# Nanobody design against ribonuclease VapC

Target, ribonuclease VapC from *Brachybacterium nesterenkovii*: MTAPTDLAVLDASIVIAAQNPAEPLHDRVLSLLDEAAGLPWILHPLTHTELLVLPARAGGADAVARYQGLLTELGIEAAEPDGPADLHRREARVELAELRARTGLKLPDAAVLHLAVGTGALLLTLDERLARAARDEGVEVLGF

Starting nanobody, numbered sequentially along the chain: EVQLVESGGGLVQAGGSLRLSCVASGITSDLLFMAWYRQPPGNERDWVATIQFGEPQYADSVKGRFTVSRDNAKNTLYLQMNSLEPEDTATYYCWDSLRRIWGQGTLVTVSS

A model of the two together, with the target as the first chain:
């Protein structure tokens, strides 16, 4: 039924585990990224924000800029404005609220799922609750 | 293209110390997500230590004996190995986690 997806949405758990060999699922995540290597990788803006917290704390604007440069080098891009999940649109905010209400996800996770639903993207996540909610919404998931 | 070159390996008596270096060469190098692995003779590569935003983490087998650090100005990752034991004998590799690049390795032999 589902057509092949044209892009992948990565949540923070994927990027964090890829960065750090000490993460229990590091090797698993590298394998998942290999499975998705043929697709563009995008982040929800809130996911991008979440990933910048540690660089900001560790070294301020300079560390943030270095980390952003590395993500760009790796082909990991934030979702473009004016897309289906752009929260400047009132309808998108309503959709996100309804999604959060029916899934019980916290807002950052609901936002990631909202992006995946709106774009038809493959979702990569290590979060069991997010993965389960995504499948219930008809999103193809790699991870759990 | 970024390349990683390890150095500092050698033969050392049990109880001794060595300091390994990993120098990144290439046009642009940001060592945010670097790690040390080791491969004992005839075995698989095992994670040893990683440093992320200046915060080190260690495998249980080396905690308290090994210290990982980074010199951003020199694009160099270090591994200070103290109280070496024969089971620390391995080829030690530098790893850049997000770029997925291995160094060539440096051999450490710890004799009884």
């Amino acid at each position: 039924m589902t057509a092949p997806t044209d892009l992948a949405v990565l949540d923070a758990s994927i990027v964090i585990a890829a960065q750090n060999p000490a993460e229990p699922l590091h090797d698993r995540v590298l394998s998942l990224l290999d499975e998705a290597a043929g697709l563009p990788w995008i982040l929800h803006p809130l996911t991008h924000t979440e990933l910048l917290v540690l660089p900001a704390r560790a070294g301020g604007a300079d560390a943030v800029a270095r980390y952003q440069g590395l993500l760009t080098e790796l082909g990991i891009e934030a979702a473009e404005p004016d897309g289906p999940a752009d929260l400047h649109r009132r309808e998108a905010r309503v959709e996100l609220a309804e999604l959060r209400a029916r899934t019980g996800l916290k807002l950052p996770d609901a936002a990631v799922l909202h992006l995946a639903v709106g774009t038809g993207a493959l979702l990569l996540t290590l979060d069991e609750r997010l993965a389960r909610a995504a499948r219930d919404e008809g999103v193809e998931v790699l991870g759990f | 293209e970024v390349q990683l070159v390890e150095s500092g390996g050698g033969l050392v008596q049990a109880g001794g110390s060595l300091r390994l270096s990993c120098v990144a060469s290439g046009i642009t190098s940001d060592l945010l997500f670097m790690a040390w692995y080791r491969q004992p003779p005839g075995n698989e590569r095992d994670w040893v230590a990683t440093i992320q935003f200046g915060e080190p983490q260690y495998a249980d087998s080396v905690k308290g004996r090994f210290t990982v650090s980074r010199d951003n100005a020199k694009n160099t990752l270090y591994l200070q190995m103290n109280s070496l034991e024969p089971e620390d004998t391995a080829t030690y590799y530098c790893w850049d986690s997000l770029r997925r690049i291995w160094g060539q390795g440096t051999l450490v032999t710890v004799s009884s």

All structures and outcomes here come from computational prediction of the interface, not from measurement.

## The CDR loops around target Gln19 and Leu70

The first candidate has glycine in place of Ser97, a CDR3 residue that rests against target Gln19 and hydrogen-bonds to its backbone. It is predicted to bind far worse than the starting design, which remains the template, the best design so far. No reliable pose emerges. Glycine probably leaves a gap beside target Gln19 and loosens the loop.

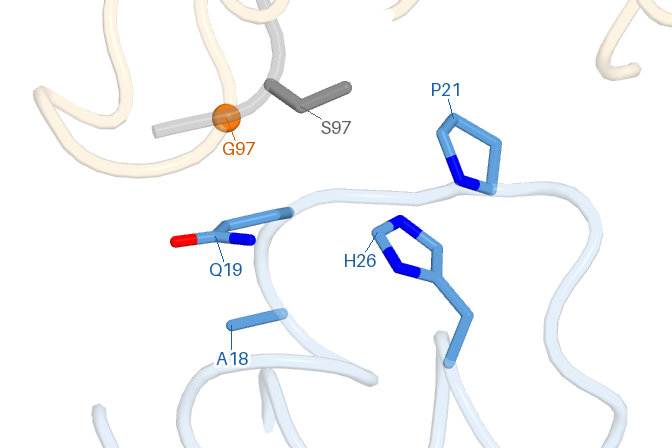
Glycine in place of Ser97 near target Gln19 and Pro21, with the old residue gray, the new one orange and target residues blue. Here and below, any dashes link polar atoms that lie close in one sampled model; the text follows the consensus of the predictions, so the two can differ.

The next candidate combines phenylalanine in place of Gln57, isoleucine in place of Leu98 and histidine in place of Arg99. Gln57 hydrogen-bonds to target Asn20 and touches Ala22; Leu98 sits among target Ala18, Gln19, Leu70 and Leu74; Arg99 forms a salt bridge with target Glu73. Predicted binding is greatly reduced. The pose is uncertain, so lost polar contacts and a poorly fitting isoleucine are both plausible causes.

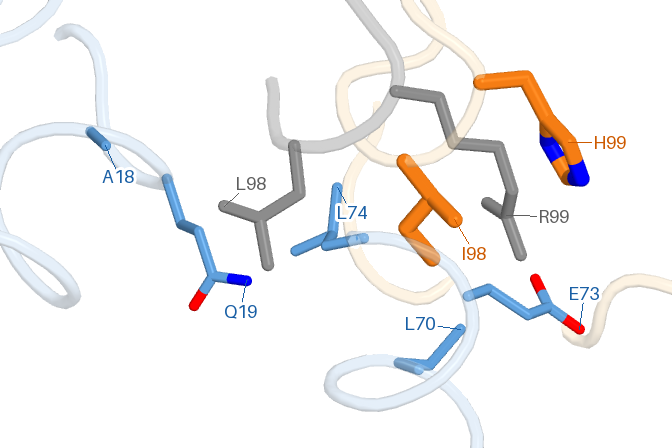
Isoleucine in place of Leu98 and histidine in place of Arg99, near target Leu70, Glu73 and Leu74.

Serine in place of Phe33 and arginine in place of Phe53 are tried with isoleucine in place of Leu98. Phe33, in CDR1, contacts target Gln19, Tyr67 and Leu70, while Phe53, in CDR2, covers target Leu54, Pro55, Ala58 and Tyr67. This candidate ranks far lower than the template and cannot be placed reliably. Removing both rings probably costs hydrophobic packing, although the replacements cannot be judged separately.

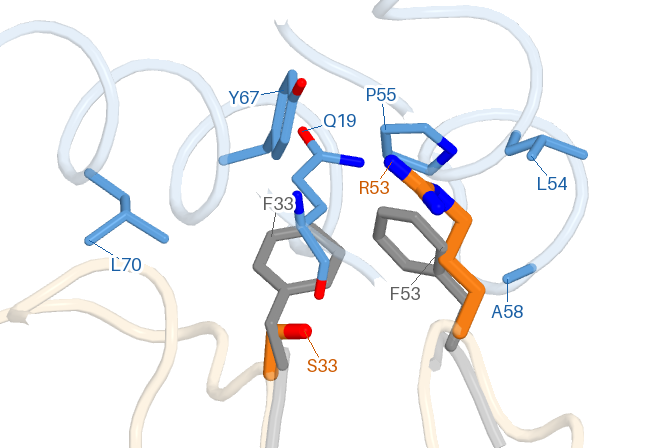
Arginine in place of Phe53 and serine in place of Phe33, overlaid on the template's pose near target Leu54, Tyr67 and Leu70.

Another candidate carries threonine in place of Ser29, isoleucine in place of Glu55 and methionine in place of Leu98. Of the old residues, only Leu98 touches the target consistently. The combination is predicted to bind better and becomes the template. Thr29 meets target Gly69 and Leu70 and hydrogen-bonds to Glu73, Met98 keeps leucine's partners, and Ile55 makes no lasting contact. Binder Gln52 gains a hydrogen bond to target Gln19, while binder Phe53 and Gln57 lose touch with target Ala58 and Ala22, respectively. The added CDR1 contacts or methionine's flexibility could explain the gain.

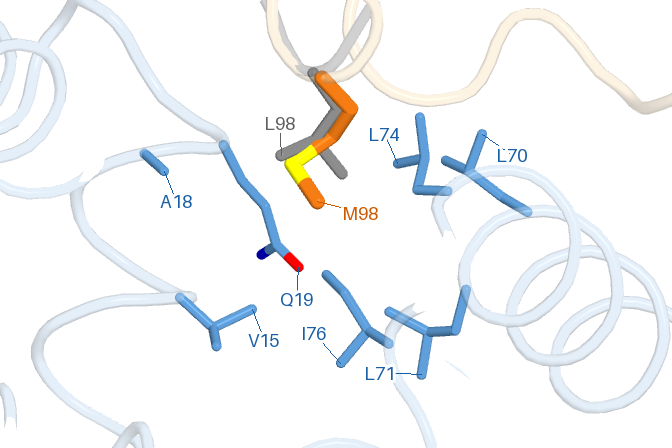
Methionine in place of Leu98, among target Ala18, Gln19, Leu70 and Leu74.

## The CDR3 salt bridges and the CDR2 hydrophobic patch

Lysine in place of Arg99 keeps the positive charge that pairs with target Glu73. The candidate underperforms the template in silico by a wide margin. Lys99 lies against target Leu70 and makes no salt bridge, suggesting that the pairing needs arginine's reach and broad guanidinium group.

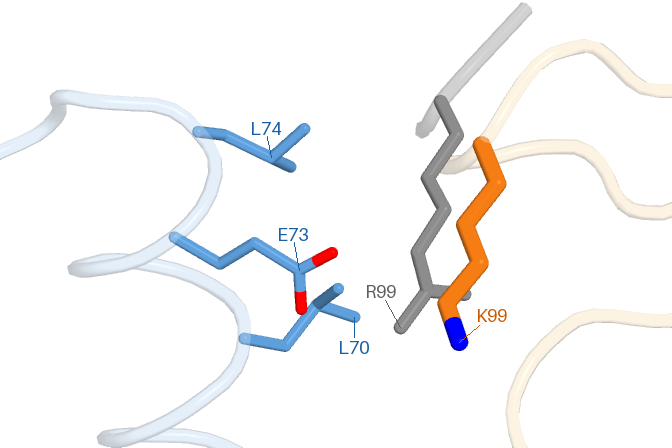
Lysine in place of Arg99, beside target Leu70, Glu73 and Leu74.

Next come tyrosine in place of Phe53, which contacts target Leu54, Pro55 and Tyr67, and serine in place of Arg100, which lies on target Leu30 and pairs with Asp34. This candidate is predicted to bind much more weakly. Tyr53 trades target Tyr67 for Ala58, Ser100 only grazes target Leu30, and binder Gln52 loses its hydrogen bond. The missing salt bridge and the altered ring packing may both contribute.

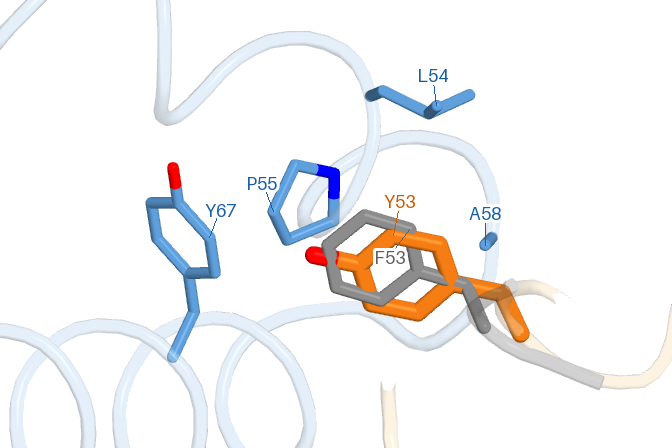
Tyrosine in place of Phe53, with target Leu54, Pro55, Ala58 and Tyr67.

The same positions then receive leucine in place of Phe53 and tryptophan in place of Arg100, along with asparagine in place of Gln52, the hydrogen-bond partner of target Gln19. The result ranks lower than the template. Asn52 bonds to target Asn20 and the Gln19 backbone, while binder Ser97 loses its bond to that backbone. Leu53 misses target Tyr67, and Trp100 covers target Leu30 and Leu33 without a salt bridge. The new contacts may only partly repay the losses.

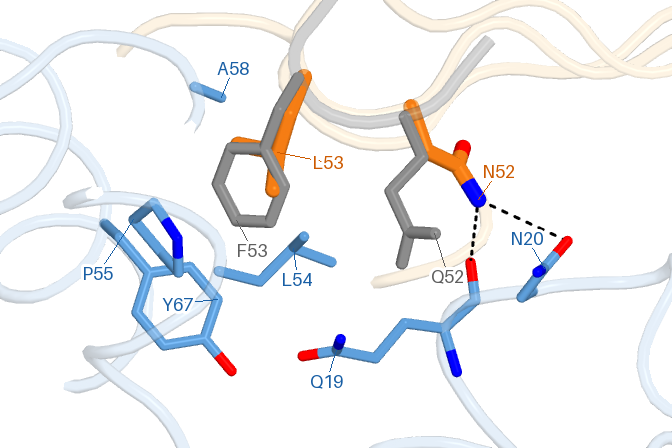
Leucine in place of Phe53 and asparagine in place of Gln52, near target Gln19, Asn20, Leu54 and Pro55.

## CDR1 along the helix at target Arg66

Glycine in place of Asp30 changes a residue that lies against target Arg66 and forms a salt bridge with it. Predicted binding is improved, and the template takes on Gly30. Glycine hardly reaches target Arg66, but binder Thr29 gains a backbone hydrogen bond to that residue, and binder Arg99 now touches target Leu70. Binder Leu32 loses target Tyr67, and binder Gln52 loses its bond to target Gln19. A freer backbone may let CDR1 settle better against the helix.

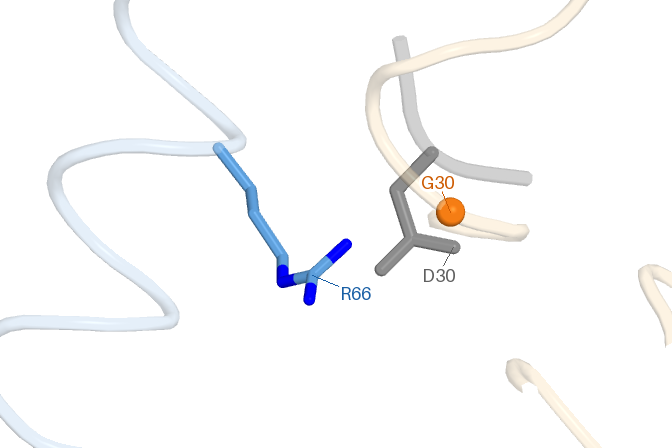
Glycine in place of Asp30, beside target Arg66.

Phenylalanine in place of Leu32 enlarges a side chain that now contacts target Arg66 and Leu70. The candidate ranks far lower. Phe32 retains only target Arg66, binder Thr29 loses its backbone hydrogen bond, and binder Met98 parts from target Ala18. The ring seems to fit poorly, disturbing contacts beyond its own.

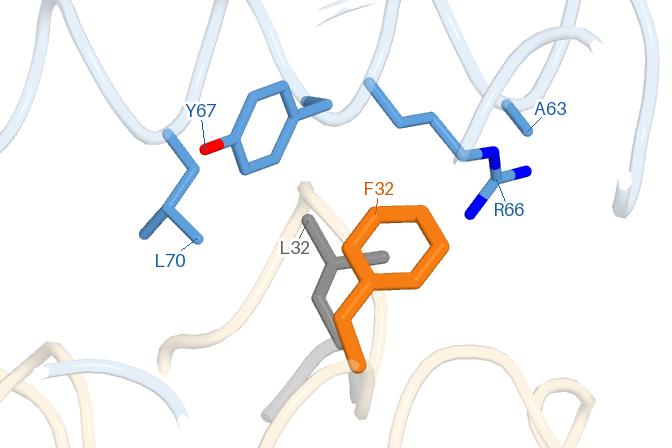
Phenylalanine in place of Leu32, near target Arg66, Tyr67 and Leu70.

## The target's Asn20–Ala22 loop and neighbouring helices

One candidate brings together tyrosine in place of Phe33, lysine in place of Gln52 and valine in place of Arg100. Phe33 sits against target Gln19, Tyr67 and Leu70, and Gln52 against target Asn20. Arg100 pairs with target Asp34 and touches Leu30, also bonding to its backbone. Predicted binding is sharply reduced, with no dependable pose. Burying a hydroxyl or a charge could be costly, as could losing the salt bridge.

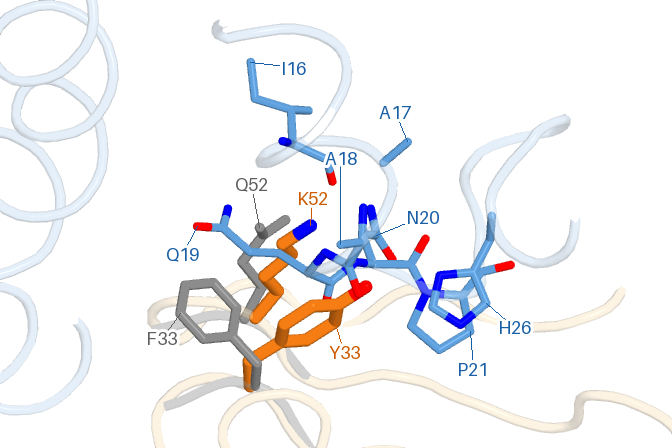
Tyrosine in place of Phe33 and lysine in place of Gln52, overlaid on the template's pose near target Gln19, Asn20 and Pro21.

Aspartate in place of Ile55 is paired with threonine in place of Ser97. Ile55 only brushes target Leu54 and Ala58, whereas Ser97 touches target Gln19 and bonds to its backbone. The pair outperforms the template in silico, and both replacements are carried forward. Asp55 has no stable contact, and Thr97 nestles against target Gln19 and Pro21 without serine's hydrogen bond. Binder Arg99 adds packing against target Glu73, while binder Thr29 loses its backbone bond to target Arg66. Threonine's extra methyl may fill space usefully, though aspartate could also contribute.

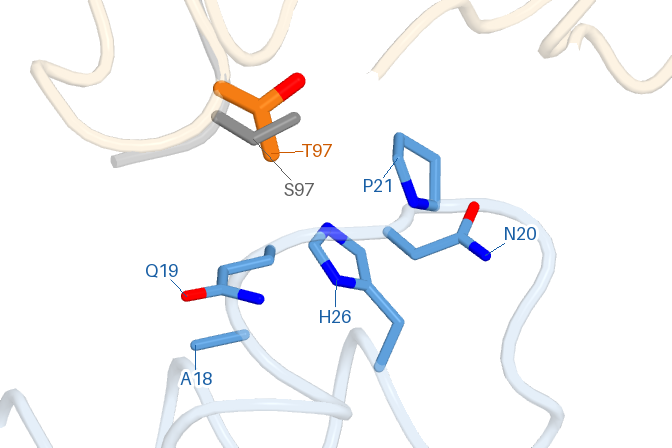
Threonine in place of Ser97, beside target Gln19 and Pro21.

Tryptophan in place of Phe33 and asparagine in place of Arg100 alter the ring beside target Gln19, Tyr67 and Leu70 and the partner of target Leu30 and Asp34. The candidate is predicted to bind far worse, and its placement is unresolved. The larger ring may crowd its site, and asparagine cannot form a salt bridge.

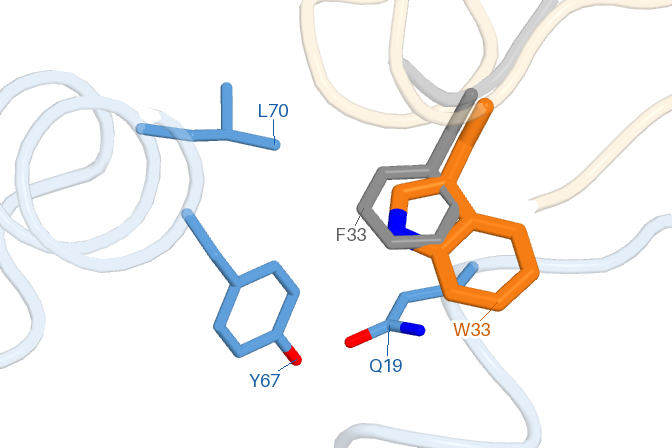
Tryptophan in place of Phe33, with target Gln19, Tyr67 and Leu70.

Serine in place of Thr29 comes with methionine in place of Thr97. Thr29 contacts target Gly69 and Leu70, and Thr97 contacts target Gln19 and Pro21. In silico, the candidate underperforms badly. There is no trustworthy pose to inspect, but methionine may be too long for a site that accepts serine and threonine, and Ser29 may offer less packing.

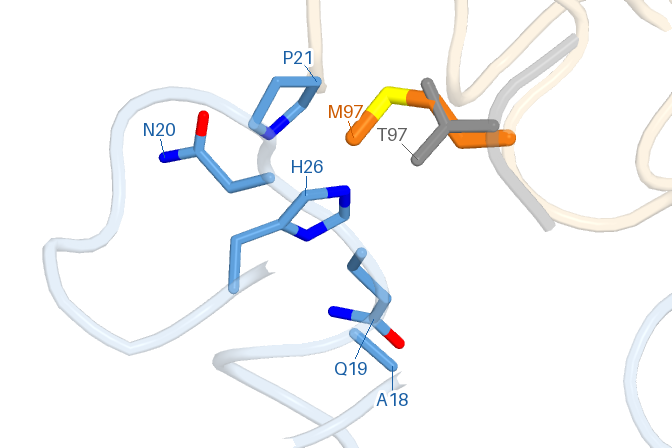
Methionine in place of Thr97, overlaid on the template's pose near target Gln19 and Pro21.

## CDR1 and CDR3 beside target Leu70–Leu74

Glutamine in place of Thr29 and glutamine in place of Thr50 accompany threonine in place of Met98. Thr29 rests on target Gly69 and Leu70, Thr50 skims target Asn20 through Ala22, and Met98 reaches target Ala18, Gln19, Leu70 and Leu74. This combination ranks far lower and yields no convincing complex. Threonine may underfill methionine's site, or the longer glutamines may crowd theirs.

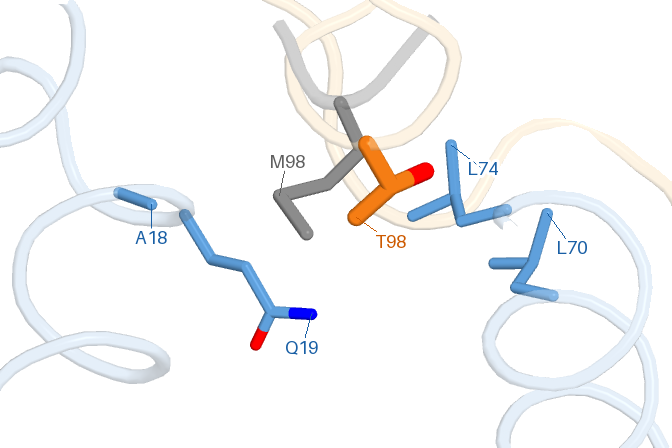
Threonine in place of Met98, among target Ala18, Gln19, Leu70 and Leu74.

A further candidate has threonine in place of Leu32, proline in place of Gln57 and leucine in place of Arg99. Leu32 touches target Arg66 and Leu70; Gln57 bonds to target Asn20 and touches Ala22; Arg99 lies along target Leu70 and pairs with Glu73. It is predicted to bind much more weakly. Its contacts cannot be modelled reliably, but proline and leucine lack the polar groups they replace, which may explain the drop.

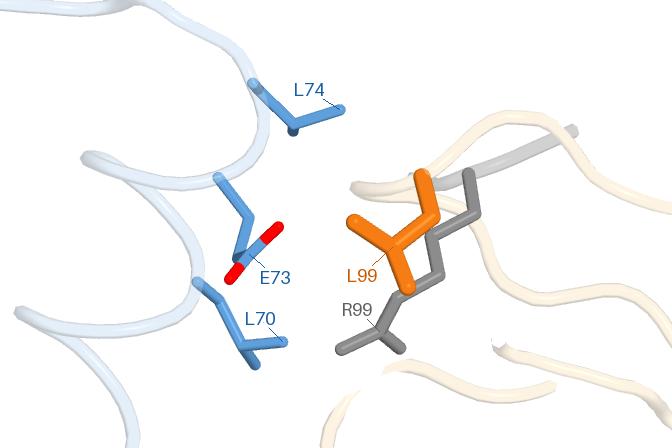
Leucine in place of Arg99, near target Leu70, Glu73 and Leu74.

## The whole interface

The best design carries Thr29, Gly30, Asp55, Thr97 and Met98. It ranks far higher than the starting nanobody, and its interface is predicted with confidence.

Its sequence: EVQLVESGGGLVQAGGSLRLSCVASGITTGLLFMAWYRQPPGNERDWVATIQFGDPQYADSVKGRFTVSRDNAKNTLYLQMNSLEPEDTATYYCWDTMRRIWGQGTLVTVSS

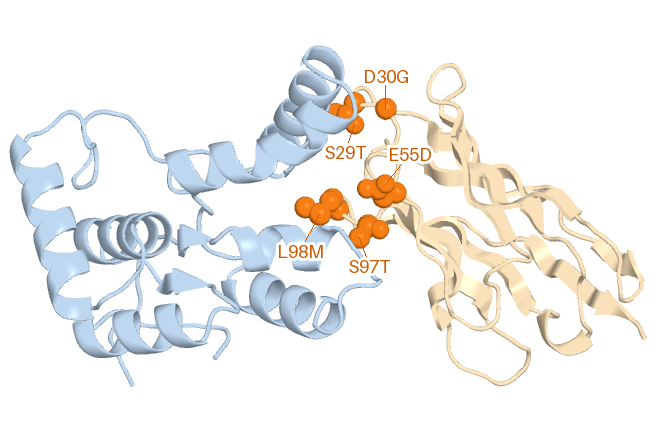
The final complex, with the target pale blue, the binder pale orange and side chains that differ from the start as orange spheres.

The predictions favor hydrophobic cover around target Gln19, Tyr67 and Leu70, supplied by binder Leu32, Phe33 and Met98 and extended by Phe53 onto target Leu54 and Pro55. At the target's Asn20–Ala22 loop, they favor a compact binder residue such as Thr97, alongside hydrogen-bonding Gln57 and the framework rings Tyr37 and Trp47, the last two never varied. Binder Arg99 and Arg100 provide salt bridges to target Glu73 and Asp34. In CDR1, the favored arrangement is Thr29 against the helix, next to a flexible Gly30.

Taken singly, the replacements to avoid are glycine at binder position 97, lysine at 99 and phenylalanine at 32. Every candidate that replaces Phe33, Phe53, Gln57 or Arg100 also ranks lower, though always with other replacements present. Salt bridges appear to differ in value: the predictions favor keeping the one to target Glu73, while the one to target Arg66 can be given up.